# A Helical Minibinder Against a DUF2141 Protein

The target was a DUF2141 domain-containing protein from Myxococcaceae. Its site consisted mainly of beta strands bearing aliphatic and aromatic side chains, bordered by loops with many charged residues.

Target sequence: MKPLFAASLLLLAANAHAATLTLDIQGLTKKTGHVLIAVHADEASFNDKGKPAAVRTVEVKDAKVTVTIPDLAPGTYAVSLFHDANDNNKLDTNFIGIPKEGYGFSNNVGARGKPKFDEAKFTLAADGTVLTLTVF

The binder had 66 residues and presented two helices to this site.

Starting binder sequence: SEDPADIALGKMITTAMLIIETMELIEESEDPEVRRRLEELLARLIRRYNFYANKYEKLMEQKANQ

Computed backbone of the complex, before any changes:
């Protein structure tokens, strides 16, 4: 019974940490622009106090978009997304605001503002996970 | 990811969520002093969003030229 065998087994287990997150995004009322997606591995990233585990920009051509994000460790995540329907990447300080139907979160929370991480979090399974997100 | 472009994009997304929340709080507010403070916050968040949007754009241009 040597620690070397235990260490070797742990190394083999570590090499199996690749899972795929699939996002089925729907409710895109405007079929233009891009969806900007952030995948957060912790509360700090979700609350703008860290960096996301993954980000994507995806062109919108239809009311639905499917996004595949590979090579994530299984575990707890939350997703936030924003629909930039006009592709200007800038907010005009002379305008009153952004259209409200251009955002979404995992578990379809946040209809009345940004949710807490615990409300949006989900488990990414080792075999992968498919989430449906509805844009508000 | 530690890619600076990915970090900038993440900041854009999280700032956009704060803007949306602030706009909804302004819409619901009936106290003029609370509304005024929320409008000041909204202006700061818009400037922050535009800062990261410009940073993201420049970083993506640099990648495209490599």
């Amino acid at each position: 019974m040597k620690p070397l065998f235990a260490a070797s087994l742990l190394l083999l287990a570590a090499n199996a940490h690749a899972a795929t997150l699939t996002l089925d995004i729907q409710g895109l009322t405007k079929k233009t622009g891009h969806v900007l997606i952030a995948v957060h591995a912790d509360e700090a990233s979700f609350n703008d106090k860290g960096k996301p585990a993954a980000v994507r920009t995806v062109e919108v051509k239809d009311a639905k978009v499917t996004v595949t994000i590979p090579d994530l460790a299984p575990g707890t995540y939350a997703v936030s997304l924003f629909h930039d329907a006009n592709d200007n990447n800038k907010l005009d300080t002379n305008f009153i605001g952004i259209p409200k139907e251009g955002y979404g979160f995992s578990n379809n929370v946040g209809a009345r503002g940004k949710p807490k991480f615990d409300e949006a979090k989900f488990t990414l399974a080792a075999d992968g996970t498919v989430l449906t997100l509805t844009v508000f | 990811s530690e890619d600076p472009a990915d970090i900038a994009l993440g900041k854009m997304i999280t700032t956009a969520m704060l803007i949306i929340e602030t706009m909804e709080l302004i819409e619901e507010s009936e106290d003029p002093e609370v509304r005024r403070r929320l409008e000041e916050l909204l202006a700061r968040l818009i400037r922050r969003y535009n800062f990261y949007a410009n940073k993201y754009e420049k970083l993506m241009e640099q990648k495209a030229n490599q």

All complex structures were predicted, and their interface scores decided each outcome, so neither was measured. Each mutant was made from the best design so far, the parent sequence, and compared with it.

## The aromatic patch and its neighbors

The first mutant combined two binder substitutions, Ile20 to Ala and Met23 to Trp, and scored below the parent sequence. In helix 1, Ile20 had rested on target Tyr103, while Met23 only grazed target Ile96 and Gly97. The mutant could not be placed reliably, and neither substitution could be blamed alone.

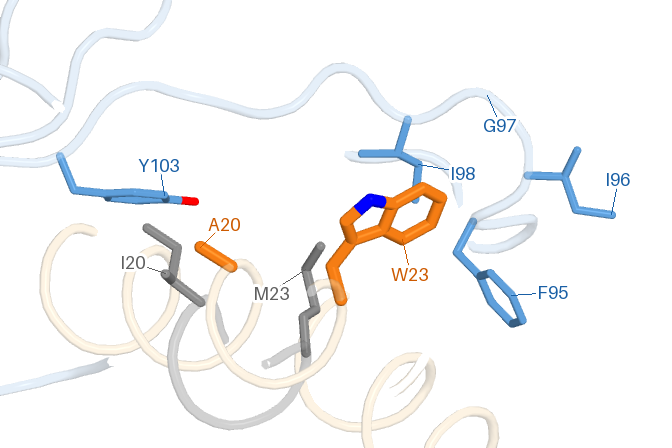
Binder Ile20 to Ala and Met23 to Trp near target Ile96, Gly97 and Tyr103, with old side chains gray, new ones orange and target residues blue. Throughout, dashed lines are the polar contacts of just the one model drawn; the text counts only contacts that most of the models share.

Ala16 to Lys, in the middle of helix 1, gave a predicted gain and was carried forward. Like alanine, lysine lay against target Phe82, but it also formed a salt bridge with target Glu101. Its hydrocarbon stem and charged tip probably suited a spot where a ring sat beside an acid.

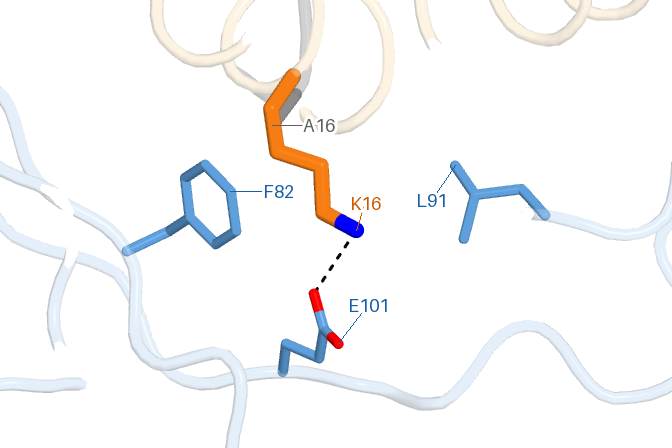
Binder Ala16 to Lys, with target Phe82, Leu91 and Glu101.

In helix 2, Tyr49 to Arg together with Glu57 to Pro scored far below the parent sequence. Tyr49 had covered target Phe82 and Leu91, whereas Glu57 scarcely reached target Asn89. No dependable binding arrangement emerged. Either a charge on that nonpolar patch or a proline in the helix could have been responsible.

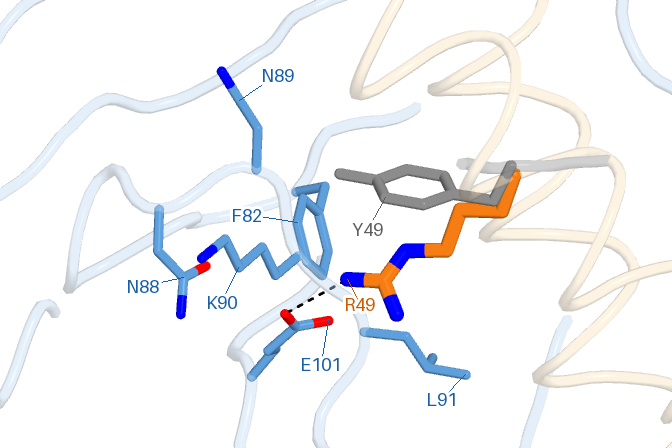
Binder Tyr49 to Arg, with target Phe82, Lys90 and Leu91.

## The aliphatic face of the strands

Ile13 to Gln was predicted to be very harmful. From helix 1, the isoleucine had nestled among target Leu36, Ile37, Ala38 and Phe82, and with glutamine the binder's placement became uncertain. An amide there would probably have given up water without finding hydrogen-bond partners in return.

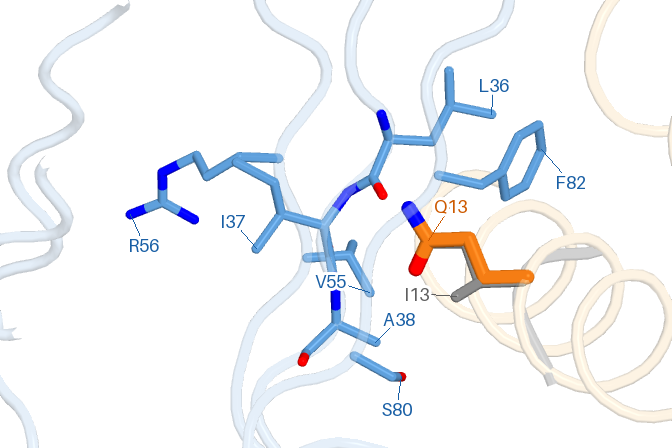
Binder Ile13 to Gln, overlaid on the parent's pose, with target Leu36, Ile37, Ala38 and Phe82.

Changing Asp6 to Pro, near the beginning of helix 1, brought a large predicted loss. Aspartate had leaned on target Val55, and the mutant had no trustworthy pose. Proline lacks a backbone amide hydrogen and may have disturbed the start of the helix.

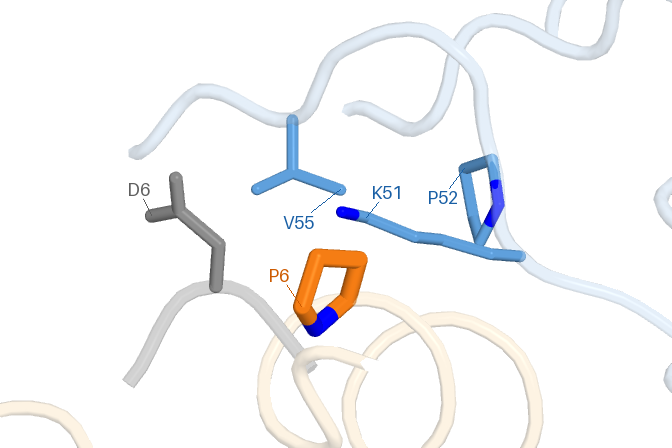
Binder Asp6 to Pro, with target Lys51, Pro52 and Val55.

## Around target Tyr103 and the charged loops

With Glu24 to Arg, late in helix 1, the mutant scored far above the parent sequence and replaced it. Glutamate had touched target Arg112. Arginine lay along target Arg112 and Gly113 and hydrogen-bonded to target Tyr103 and the Ala111 backbone. Binder Glu21 also gained a hydrogen bond to the backbone of target Lys114. The benefit might have come from the new bonds, from longer reach, or from removing the acid.

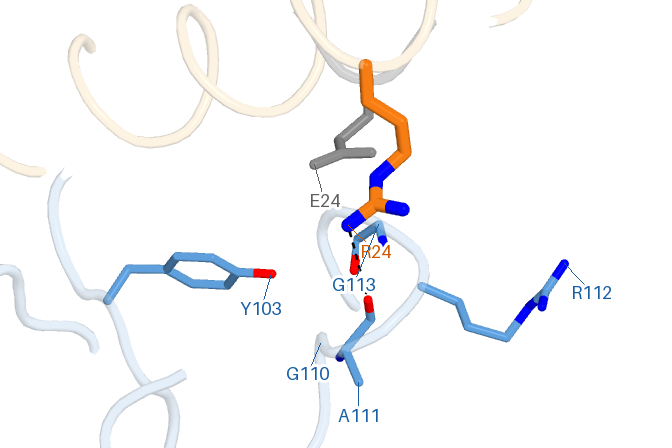
Binder Glu24 to Arg, with target Tyr103, Ala111, Arg112 and Gly113.

The next mutant paired Ile13 to Ala with Arg24 to Glu and was far inferior by the score. It could not be positioned with confidence. Alanine removed most of the side chain that had met target Leu36, Ile37, Ala38 and Phe82, while glutamate undid the preceding gain, so the cost of alanine alone remained unknown.

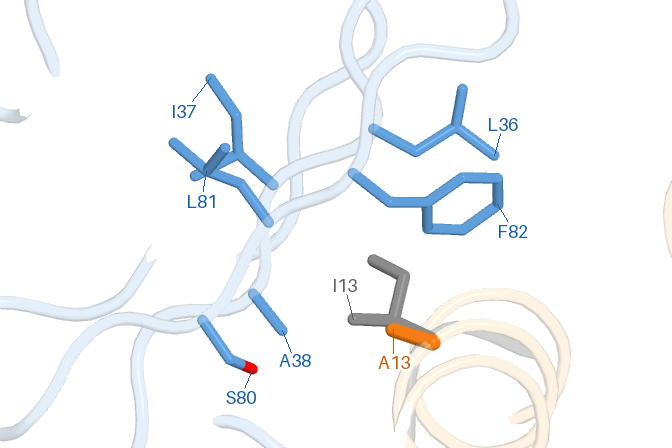
Binder Ile13 to Ala, overlaid on the parent's pose, with target Leu36, Ile37, Ala38 and Phe82.

Glu27 to Phe, toward the end of helix 1, was predicted to be harmful. Glutamate had just brushed target Lys100, and phenylalanine found no consistent partner. The substitution may have traded a weak charge attraction for an exposed nonpolar ring.

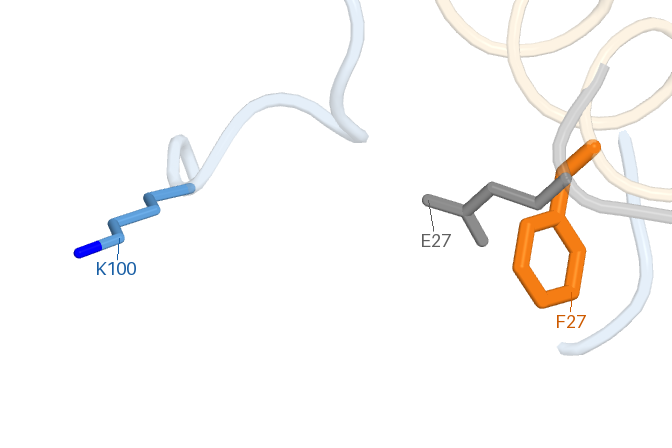
Binder Glu27 to Phe, with target Lys100.

Ile20 to Val produced a predicted loss. Both side chains sat against target Tyr103, so the contacts alone did not explain it. Valine is one carbon smaller and perhaps covered the ring less fully.

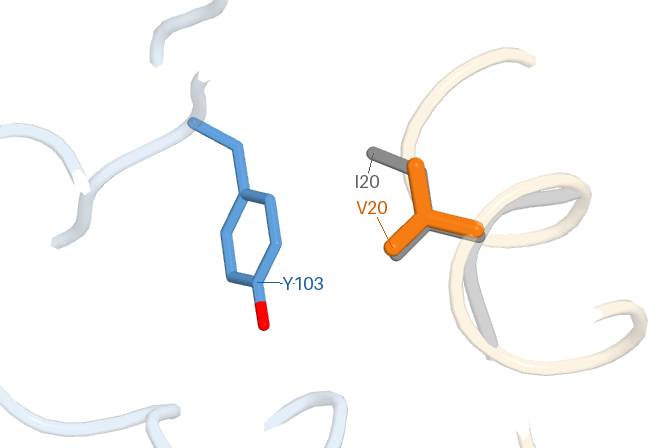
Binder Ile20 to Val, with target Tyr103.

Earlier in helix 1, Lys11 to Gln scored far below the parent sequence. Lysine had held target Asp48 through a salt bridge and a hydrogen bond to its backbone. Glutamine made no lasting contact, and binder Ile7 also came away from target Lys51. A neutral amide apparently could not stand in for the positive charge.

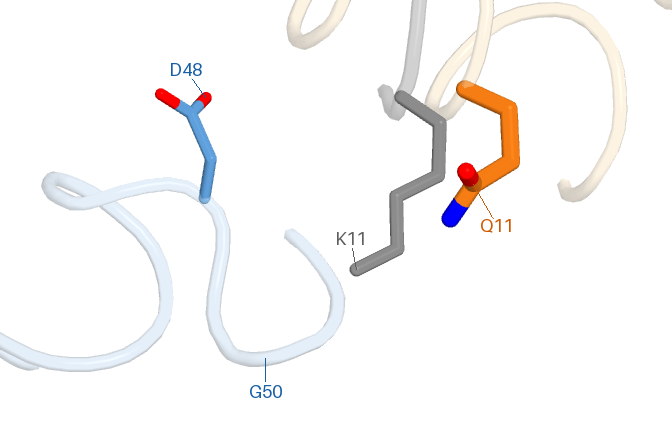
Binder Lys11 to Gln, with target Asp48 and Gly50.

Arg24 to Met was predicted to be harmless, scoring about level with the parent sequence, which kept its arginine. Methionine lost the hydrogen bonds to target Tyr103 and Ala111 but settled against target Tyr103 and Arg112. This suggested that arginine's advantage over glutamate owed more to a long, nonacidic side chain than to those bonds.

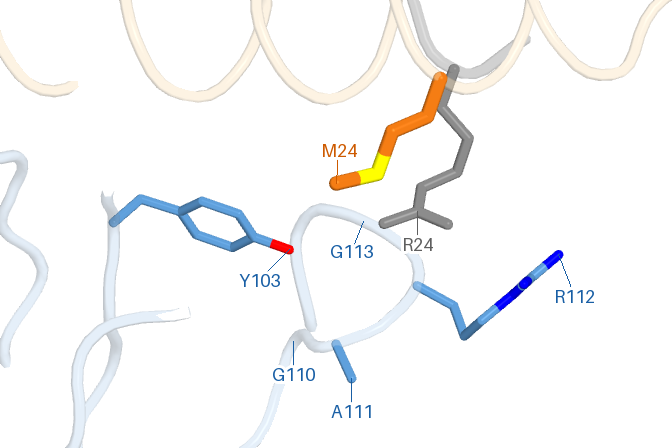
Binder Arg24 to Met, with target Tyr103, Ala111 and Arg112.

One helical turn back, Ile20 to Arg was inferior by the score. Arginine kept the contact with target Tyr103 and added a hydrogen bond to the backbone of target Gly110. Binder Lys16 and Arg24 gained contacts too, but binder Tyr49 lost its hold on target Phe82. Accommodating arginine may have cost more in central packing than it returned at the edge.

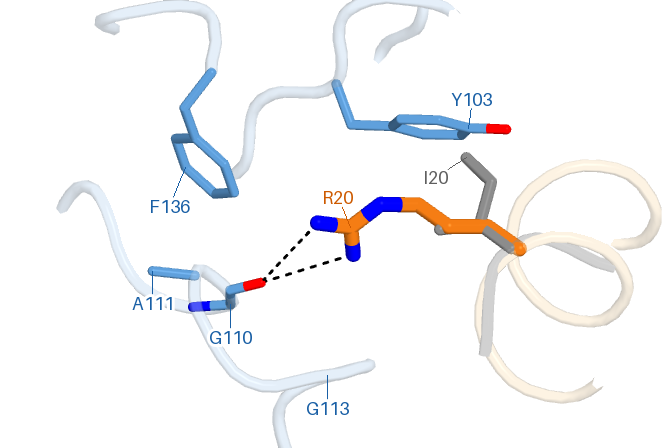
Binder Ile20 to Arg, with target Tyr103, Gly110 and Ala111.

Combining Lys16 to Gln with Ile20 to Val led to a large predicted loss. Glutamine still touched target Phe82 and valine still touched target Tyr103, but the salt bridge to target Glu101 disappeared, as did binder Asn50's packing against target Leu91. Because valine alone had cost less, the further drop pointed to the value of the charge on Lys16.

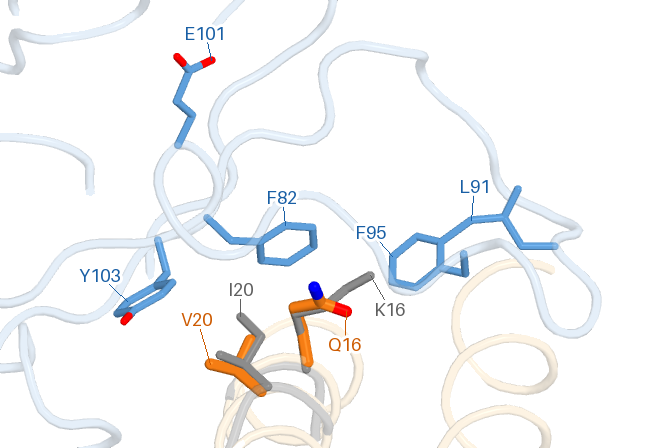
Binder Lys16 to Gln and Ile20 to Val, with target Phe82, Glu101 and Tyr103.

## The rim of the site

Glu2 to Asp, in the binder's opening loop, and Glu57 to Trp, in helix 2, were together superior by the score, and both entered the parent sequence. Aspartate preserved the salt bridge to target Lys51. Tryptophan reached target Asn89, where glutamate had made no stable contact.

Elsewhere, the backbone of binder Ser1 hydrogen-bonded to target Lys51, binder Leu9 met target Arg56, and binder Met12 met target Leu36, while binder Ile7 left target Lys51. The broad tryptophan ring was a plausible contributor, but neither substitution was tested alone.

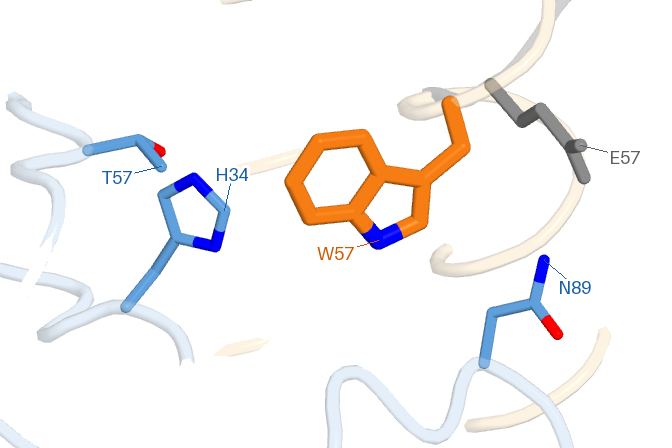
Binder Glu57 to Trp, with target His34, Thr57 and Asn89.

Asp2 to Tyr scored below this new parent sequence. Tyrosine lay against target Lys51 but could not form aspartate's salt bridge. Since glutamate had also made that bridge, the position seemed to favor a negative charge.

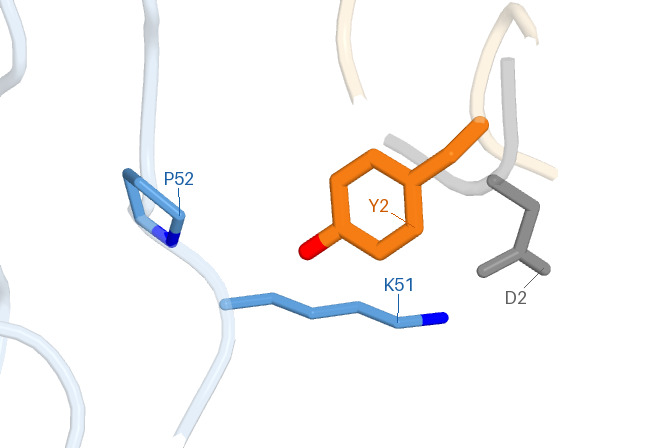
Binder Asp2 to Tyr, with target Lys51 and Pro52.

Lys11 to Met with Glu21 to Pro was predicted to be strongly harmful. Lys11 had paired with target Asp48, and Glu21 had lain against target Lys114 and bonded to its backbone. The mutant gave no reliable complex. Losing the charge pair fitted the earlier glutamine result at position 11, but proline could also have kinked helix 1.

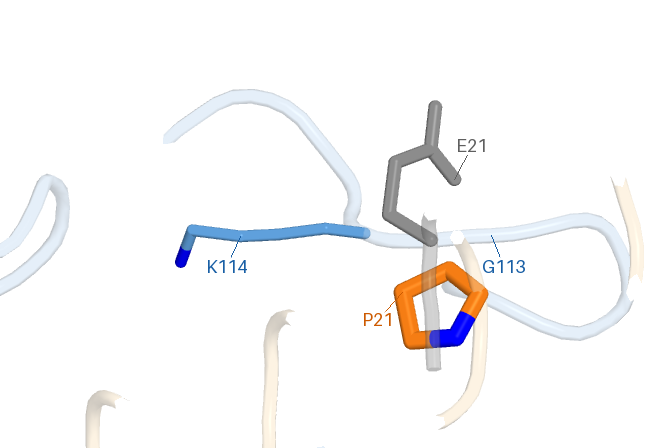
Binder Glu21 to Pro, with target Gly113 and Lys114.

On helix 2, Asn50 to Tyr was far inferior by the score. Asparagine had fitted against target Lys90 and Leu91 and hydrogen-bonded to the Leu91 backbone. Tyrosine spread farther, onto target Asn88, Asn89 and Ile98, but lacked that bond. Binder Ile46 also lost target Leu91 and Thr93, and binder Ser1 lost its bond to target Lys51. The bulky ring probably disturbed a close fit despite touching more residues.

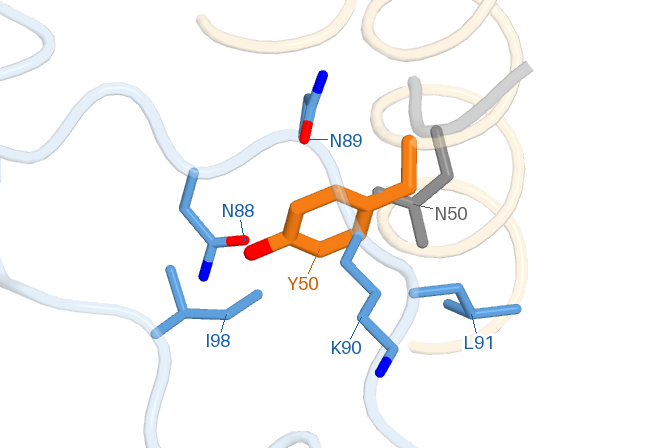
Binder Asn50 to Tyr, with target Asn88, Asn89, Lys90, Leu91 and Ile98.

## The strands at target Leu36 and Val55

Leu9 to Ile, in helix 1, caused a large predicted loss. Leucine had spanned target Leu36, Val55 and Arg56, and isoleucine no longer reached Arg56. Hydrogen bonds from binder Ser1 to target Lys51 and from binder Tyr56 to target Thr57 also vanished. These side chains are isomers, so the likely cause was shape, with isoleucine branching closer to the backbone.

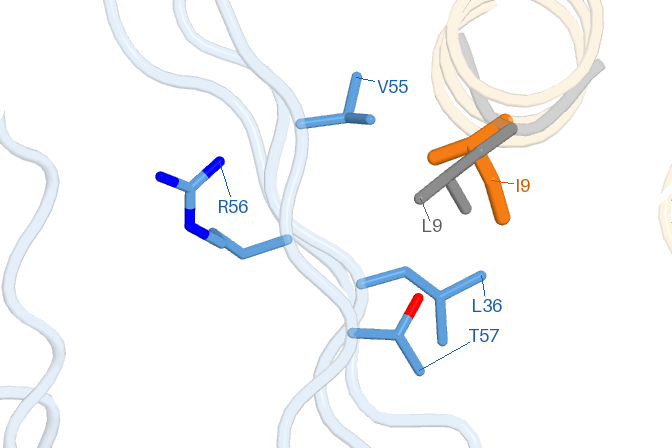
Binder Leu9 to Ile, with target Leu36, Val55, Arg56 and Thr57.

## The whole interface

The best design of the series carried Glu2 to Asp, Ala16 to Lys, Glu24 to Arg and Glu57 to Trp. It scored far above the starting design, and its interface was predicted with confidence.

Final binder sequence: SDDPADIALGKMITTKMLIIETMRLIEESEDPEVRRRLEELLARLIRRYNFYANKYWKLMEQKANQ

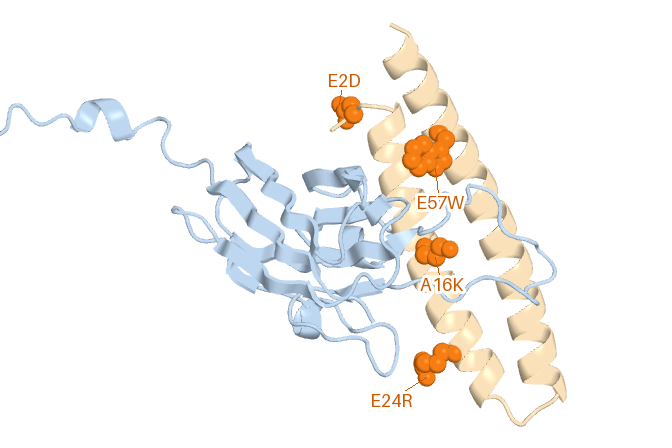
The whole final complex, with the target pale blue, the binder pale orange and side chains that differ from the start as orange spheres.

At the center, the predictions favored a closely fitted nonpolar stripe on binder helix 1: Leu9 on target Leu36 and Val55, Ile13 between target Leu36 and Phe82, and Ile20 on target Tyr103. Binder Met17, Ile46 and Tyr49 extended this packing in the model, although none was tested alone.

Around that center, they favored complementary charges, with binder Lys11 facing target Asp48, binder Lys16 facing target Glu101, and an acid at binder position 2 facing target Lys51. Binder position 24 did best with a long side chain, arginine or methionine. Position 50 preferred compact, hydrogen-bonding asparagine to tyrosine, while support for Trp57 came only in combination with Asp2.

The predictions argued against a polar residue at binder position 13, altered size or branching at positions 9 and 20, neutralized salt bridges, and aromatic rings at positions 2, 27 and 50. Every mutant that put a proline into a helix also scored far below its parent sequence.